Scientist: The target is a DUF1652 domain-containing protein from Pseudomonas, possibly just one domain of it.

Its sequence is: MISLLELRHIIETAFLPTQCVCTIDADNRLMVQLINPVTQVEELTVAGIDPVDLSSSRAIAKFVVEIKEEARLRRDASVRSYRRG

The starting design, a 73-residue minibinder, is: SNSFVSKYKNVSGLIVVLLMFLEKGDTEGAKEFYREVVENLSPEKVEEFKEMAEKLDDGPELEEIIAEVEEEN

Predicted complex (target, then binder):
Amino acid sequence: MISLLELRHIIETAFLPTQCVCTIDADNRLMVQLINPVTQVEELTVAGIDPVDLSSSRAIAKFVVEIKEEARLRRDASVRSYRRG
Amino acid sequence: SNSFVSKYKNVSGLIVVLLMFLEKGDTEGAKEFYREVVENLSPEKVEEFKEMAEKLDDGPELEEIIAEVEEEN
Repeated sequence: MISLLELRHIIETAFLPTQCVCTIDADNRLMVQLINPVTQVEELTVAGIDPVDLSSSRAIAKFVVEIKEEARLRRDASVRSYRRG
Repeated sequence: SNSFVSKYKNVSGLIVVLLMFLEKGDTEGAKEFYREVVENLSPEKVEEFKEMAEKLDDGPELEEIIAEVEEEN
């Protein structure tokens, strides 16, 4: 069984070059934060992640892909809302 | 020559690449990648990779990929 520390390291590595901070709470659940490299402001936070759901390569990969896509969609929506003409 | 694998100096990065092939269902890509890992890294690093990969709960798919490549040698 992969350790929580090993899983955290894989997740943080998988988001590069986007900075990801993955933390483990008192209930052994994960919180993933993606940091915009230019603004240094959090783009996306997902909390309450049960590591049992991330026990396989396929599950981890799906999680990473889904989070990257969500961050991209939020970034695109923000640009469209604030974009100077 | 094989700078692709050498870009990832730690095992976690190599695992990430493997995960991406498996998520896409690209079993042949995963085999090619593992073949490059075996060819380009020290036996110690290959064992670290295999140990971490074995801790992942992918059922027989990941184990078959490793076994198939190792049977080729």

What is the site like?

Colleague: It is mostly helical. One target stretch contributes Ile2, Glu6, Ile10, Thr13 and Ala14; another, from Ser55 to Glu66, mixes hydrophobic, polar and charged residues. All structures and outcomes here are predictions, with no measurements behind them. Each variant mutates the best binder so far, the template, and is compared with it.

Scientist: Rate p.Gly13Arg, p.Leu19Phe and p.Asp57Pro together as positive, negative or null for affinity.

Colleague: Negative, by prediction. Neither the start nor this variant docks convincingly, so contacts cannot explain it. The start remains the template.

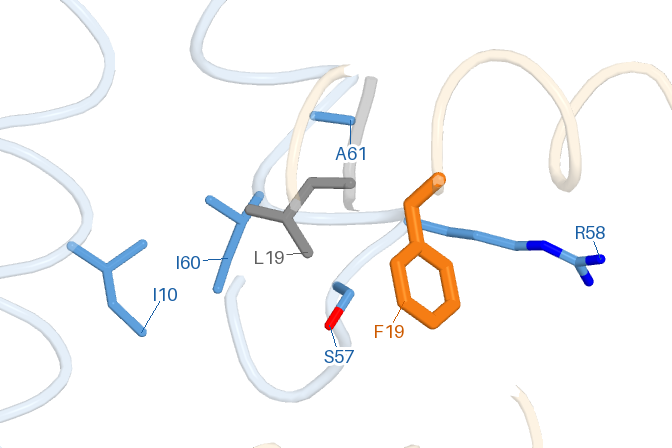
Binder p.Leu19Phe, old side chain gray and new orange, with target Ser57, Arg58 and Ala61 in blue. Here and below, any dashes link polar atoms that lie close in one sampled model; a bond that most other predictions lack is treated as absent in the text.

Scientist: Should I expect p.Tyr8Phe, p.Gly13Leu and p.Leu56Glu to change binding?

Colleague: Yes, expect a large change for the better; this becomes the template. A defined complex emerges: Leu13, on the binder's first helix, rests against target Ile10 and Thr13. In the binder's loops, Phe8 meets target Thr13 and Glu56 hydrogen-bonds to target Ser57. Leucine plausibly supplies hydrophobic surface and helix stability that glycine lacks, but the mutations share the credit.

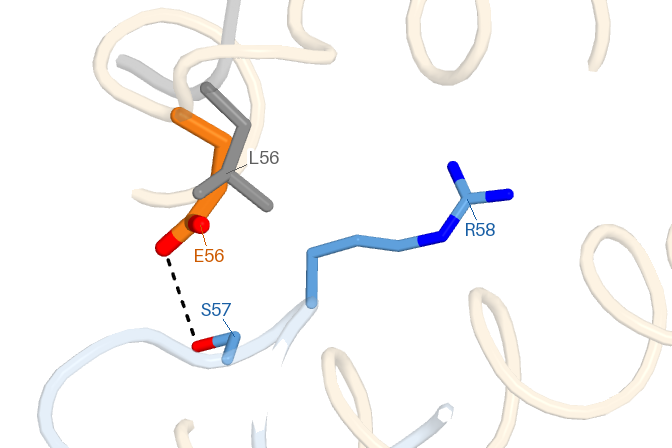
Binder p.Leu56Glu near target Ser57 and Arg58, with the old binder overlaid on the new pose.

Scientist: Would p.Leu13Arg, p.Leu19Arg and p.Glu61Ile make the binder better?

Colleague: Probably not; it looks far worse, with no reliable placement. Arginine puts charge where binder Leu13 meets target Ile10 and binder Leu19 meets the positive target Arg58. Isoleucine also cannot keep binder Glu61's salt bridge to that arginine. Any of these could hurt.

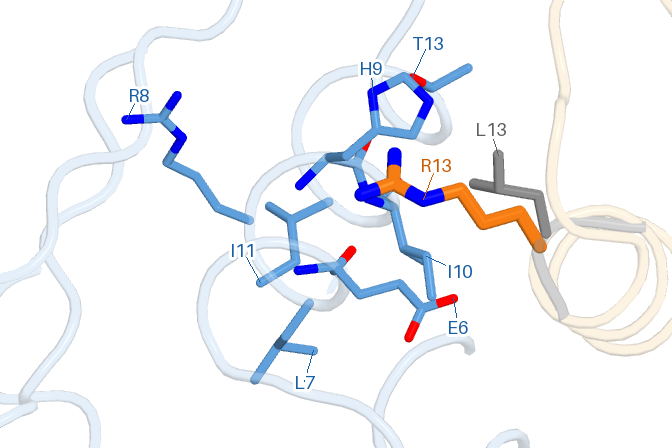
Binder p.Leu13Arg, overlaid on the earlier pose, near target Ile10 and Thr13.

Scientist: How do p.Met20Trp, p.Glu56Thr and p.Asp58Tyr rate for affinity?

Colleague: Strongly negative in the prediction, and the docking becomes uncertain. Binder Met20 nestles among target Ala14, Ala61, Val64 and Val65, where tryptophan may be too bulky. The other mutations remove side chains that hydrogen-bond to target Ser57 and form a salt bridge with target Arg58.

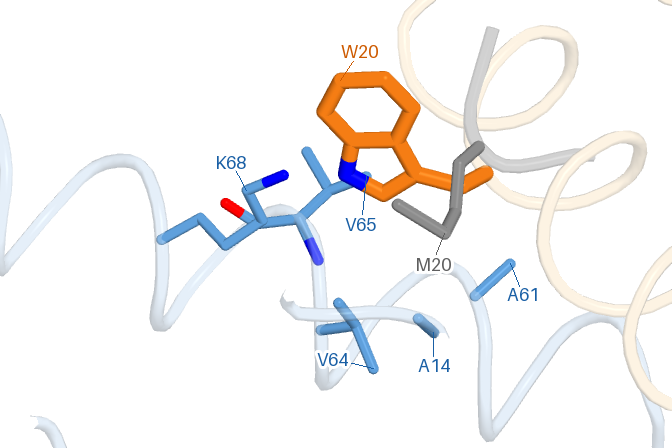
Binder p.Met20Trp, overlaid on the earlier pose, near target Ala14, Ala61, Val64 and Val65.

Scientist: Should p.Phe8Asn, p.Val16Gln and p.Leu22Tyr leave binding intact, or change it?

Colleague: Change it, much for the worse; no dependable complex is predicted. Binder Val16 sits against target Ile10, Ser57, Ile60 and Ala61, a largely hydrophobic patch that may disfavor polar glutamine. Binder Phe8 contacts target Thr13 and binder Leu22 only grazes target Arg58, but the effects cannot be separated.

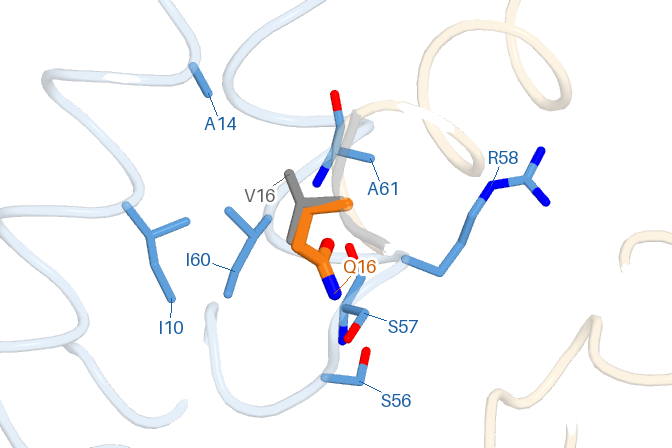
Binder p.Val16Gln, overlaid on the earlier pose, near target Ile10, Ser57, Ile60 and Ala61.

Scientist: Would p.Asn10His, p.Ser12Ala and p.Asp58Gln improve it?

Colleague: Probably not; it looks far worse. Histidine keeps asparagine's hydrogen bond to target Glu6, and alanine, like serine, only skims the target. Neutral glutamine loses aspartate's salt bridge to target Arg58, which seems the likeliest cost.

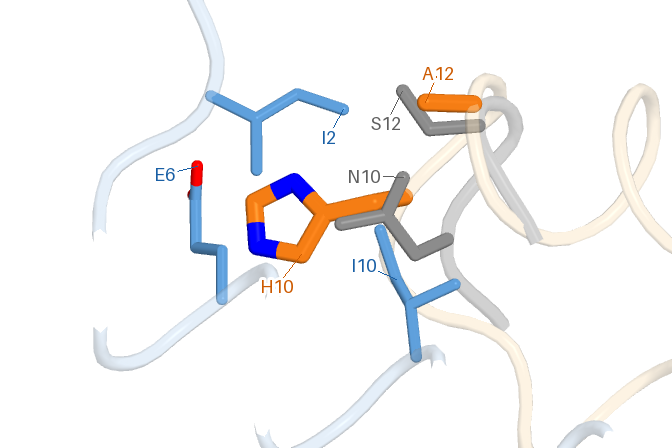
Binder p.Asn10His and p.Ser12Ala with target Ile2, Glu6 and Ile10.

Scientist: Rate p.Ser12Lys, p.Leu19Tyr and p.Glu61Asp.

Colleague: Positive for predicted affinity, making this the template. Where serine brushes target Ile10, the longer lysine lies along target Ile2 and Ile10 and hydrogen-bonds to Ser57. That reach may help, though it is not tested alone. Tyrosine keeps leucine's contacts with target Ser57 and Arg58. Binder Asp61 retains the salt bridge to that arginine, while binder Glu23 loses its own. Binder Glu56 gains a hydrogen bond to target Ser57's backbone.

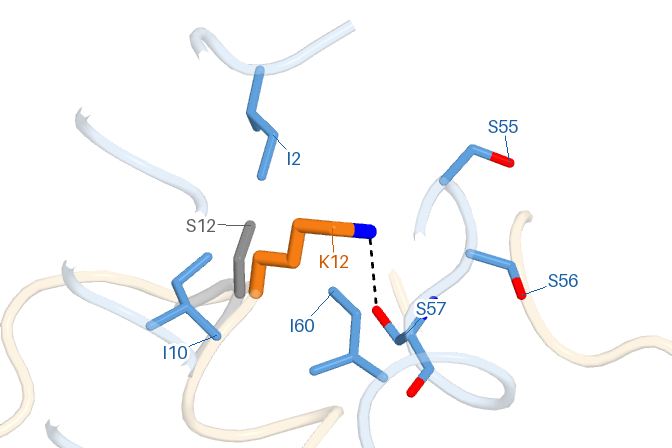
Binder p.Ser12Lys with target Ile2, Ile10 and Ser57.

Scientist: Should I expect p.Lys24Gln and p.Val37Ile to leave binding intact?

Colleague: Expect it roughly intact; the template stays. Glutamine touches target Val65 as lysine does, and binder position 37, on the second helix, has no lasting target contact either way. Binder Glu56's bond to the target backbone disappears without evident cost.

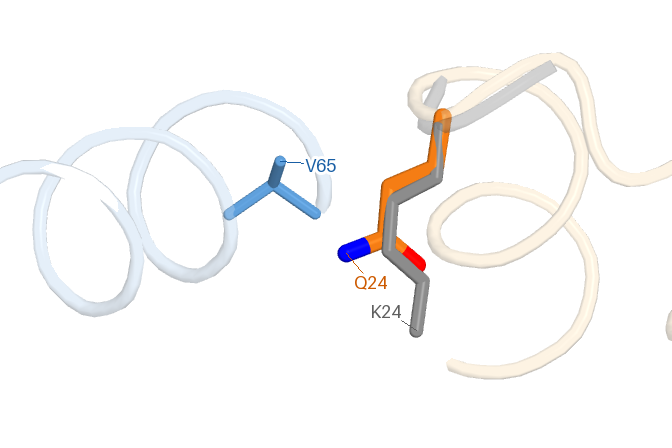
Binder p.Lys24Gln with target Val65.

Scientist: Would p.Val16Ile and p.Asp61Glu make it better?

Colleague: Probably not; it looks about unchanged, so neither is kept. Isoleucine preserves valine's contacts with target Ser57, Ile60 and Ala61, and either acid pairs with target Arg58. Some contacts elsewhere lapse, including binder Met20's with target Ala14.

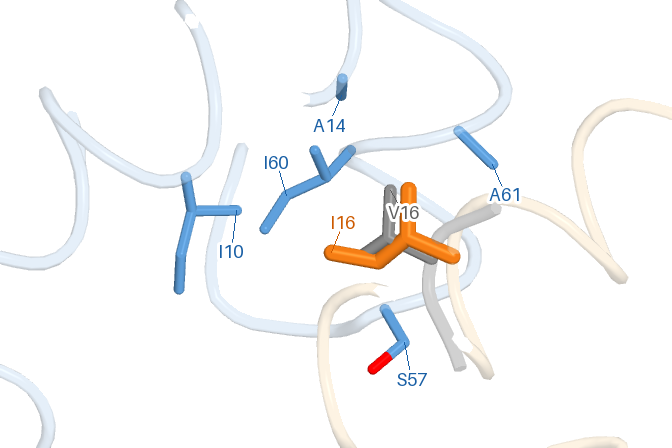
Binder p.Val16Ile with target Ser57, Ile60 and Ala61.

Scientist: Are p.Val16Leu and p.Glu56Tyr positive, negative or null?

Colleague: Strongly negative, as modelled, with no trustworthy docking. Leucine branches farther from the backbone than valine or isoleucine and may fit poorly against target Ile60 and Ala61. Alternatively, the cost may lie in removing the glutamate that hydrogen-bonds to target Ser57.

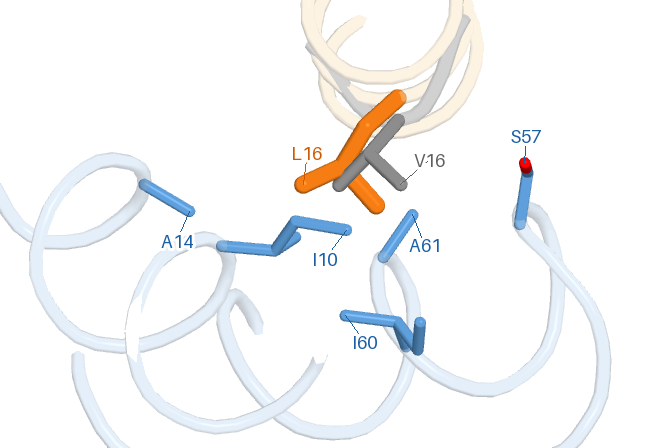
Binder p.Val16Leu with target Ile10, Ser57, Ile60 and Ala61.

Scientist: Should p.Lys12Leu, p.Tyr19Phe and p.Met20Gln preserve binding, or change it?

Colleague: The predicted change is for the worse. Leucine keeps lysine's contact with target Ile2 but loses Ile10 and the Ser57 hydrogen bond. Phenylalanine matches tyrosine's contacts. Glutamine hydrogen-bonds to target Ala14's backbone, yet its polar amide may suit target Val64 and Val65 less than methionine does.

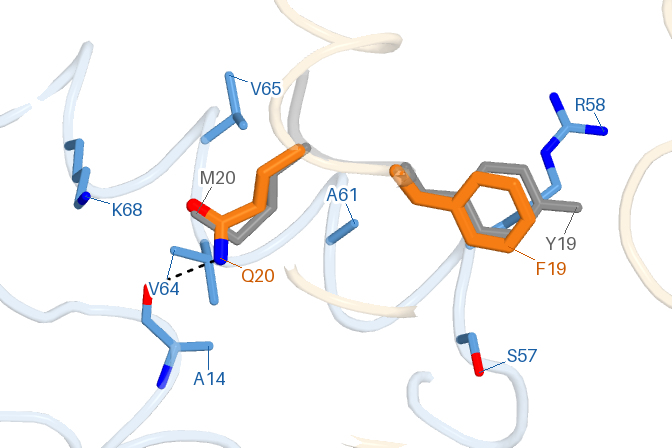
Binder p.Met20Gln and p.Tyr19Phe with target Ala14, Arg58, Val64 and Val65.

Scientist: Would p.Asn10Tyr, p.Tyr19Glu and p.Asp61Gln help?

Colleague: Probably not; it looks far worse, and its placement is unresolved. The mutations remove a hydrogen-bond partner for target Glu6, a ring against target Ser57 and Arg58, and an acid paired with that arginine. The new glutamate apparently cannot compensate.

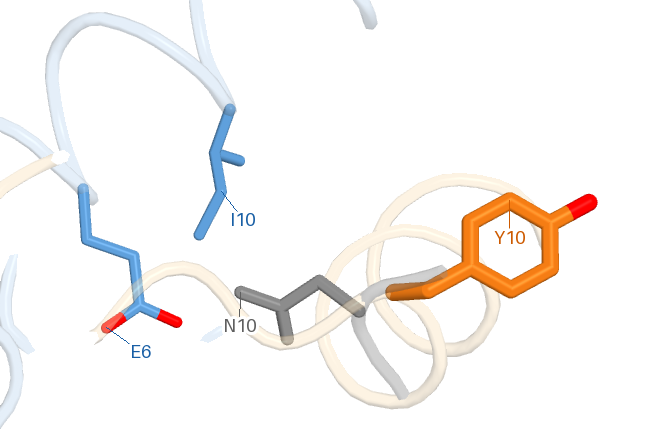
Binder p.Asn10Tyr, overlaid on the earlier pose, near target Glu6 and Ile10.

Scientist: Rate p.Leu13Tyr, p.Glu23Tyr and p.Asp58Trp.

Colleague: Strongly negative for computed affinity. Binder Tyr13 keeps leucine's partners, and binder Tyr23 replaces a like-charge encounter with target Glu66 with a hydrogen bond. But tryptophan hardly reaches target Arg58, and losing aspartate's salt bridge there may outweigh that gain.

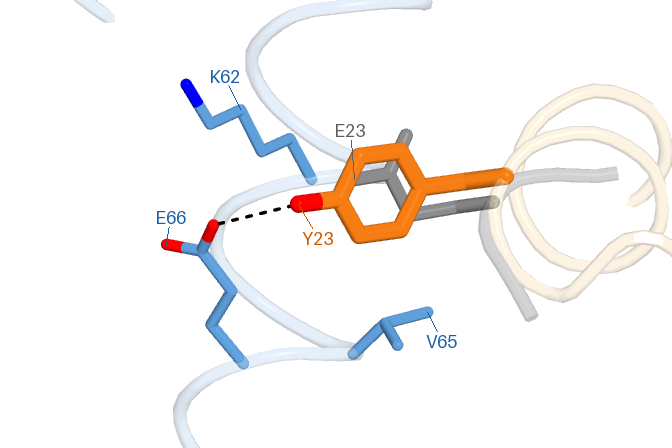
Binder p.Glu23Tyr with target Lys62, Val65 and Glu66.

Scientist: Should I expect p.Phe8Asn and p.Asp57Pro to leave binding intact, or change it?

Colleague: Expect a change for the better; both enter the template. Asparagine largely gives up phenylalanine's contact with target Thr13, which binder Phe4 now meets. Binder position 57 has no persistent target contact before or after, though proline might stiffen its loop. The contacts do not clearly explain the gain. Both mutations also appear in earlier losing variants, so a poor combination need not condemn each member.

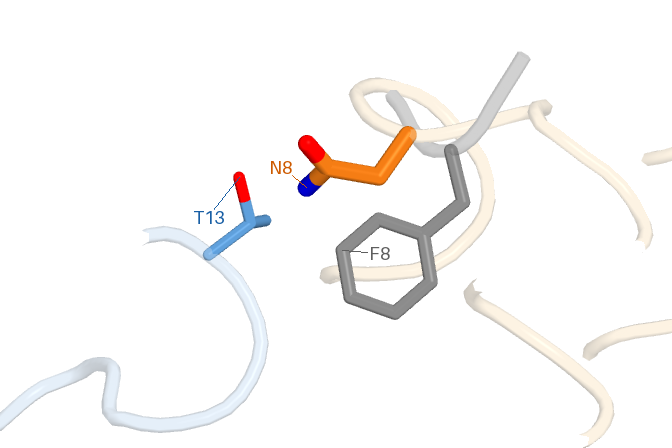
Binder p.Phe8Asn with target Thr13.

Scientist: Would p.Leu13Met and p.Lys24Met make the binder better?

Colleague: Probably not; it looks worse. Binder position 13 still meets target Ile10, Thr13 and Ala14, and position 24 still meets target Val65, so the contacts leave the decline unexplained.

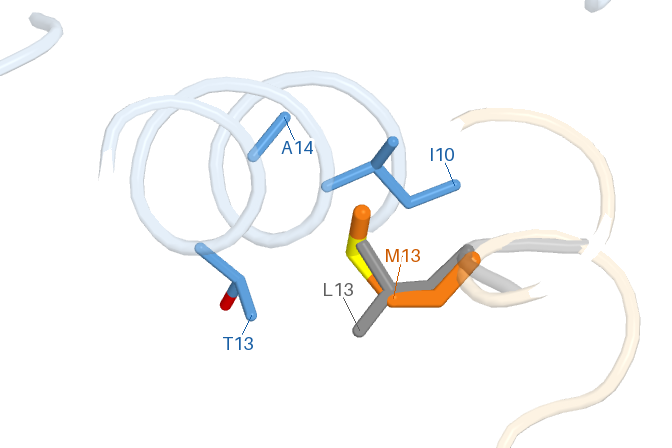
Binder p.Leu13Met with target Ile10, Thr13 and Ala14.

Scientist: How do p.Asn10Tyr, p.Glu23Tyr and p.Asp58Tyr rate?

Colleague: Strongly negative, by prediction. Binder Tyr23 again hydrogen-bonds to target Glu66, but binder Tyr10 loses the bond to target Glu6, and binder Tyr58 leans on target Arg58 without a salt bridge. Binder Lys9 gains packing while Phe4, Val16 and Met20 lose some. The lost polar links plausibly contribute.

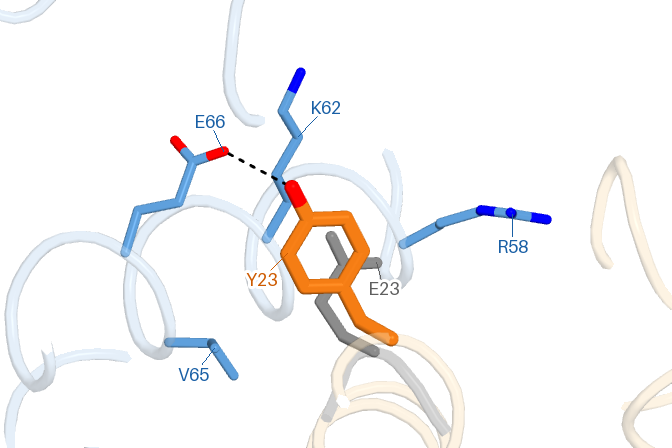
Binder p.Glu23Tyr with target Arg58, Lys62, Val65 and Glu66.

Scientist: Which design is best overall?

Colleague: The one carrying p.Tyr8Asn, p.Ser12Lys, p.Gly13Leu, p.Leu19Tyr, p.Leu56Glu, p.Asp57Pro and p.Glu61Asp relative to the start. It is predicted to be far better, with a confidently modelled interface.

Its sequence is: SNSFVSKNKNVKLLIVVLYMFLEKGDTEGAKEFYREVVENLSPEKVEEFKEMAEKEPDGPDLEEIIAEVEEEN

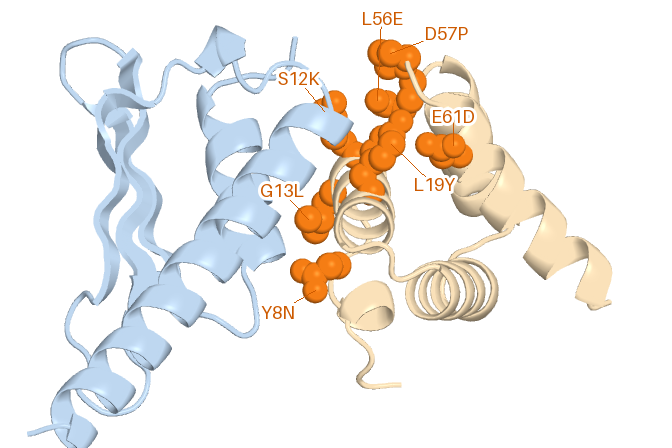
The final complex, target pale blue and binder pale orange, with side chains that differ from the start as orange spheres.

Scientist: What does this target want from a binder?

Colleague: The predictions favor a hydrophobic face on the binder's first helix: Leu13, valine or isoleucine at 16, and Met20, covering target Ile10, Ala14, Ile60, Ala61, Val64 and Val65. Alongside, binder Lys12 reaches target Ile2, Ile10 and Ser57, binder Tyr19 lies against target Ser57 and Arg58, and binder Phe4 meets target Thr13.

They also favor acids at binder positions 58 and 61 for target Arg58, and hydrogen bonds from binder Asn10 and Glu56 to target Glu6 and Ser57, respectively. They disfavor charged, polar or oversized replacements on the hydrophobic face, and charge at binder position 19. Every variant replacing binder Asn10, Glu56 or Asp58 fares far worse, but mutations always come in groups, so each single-position preference remains an inference.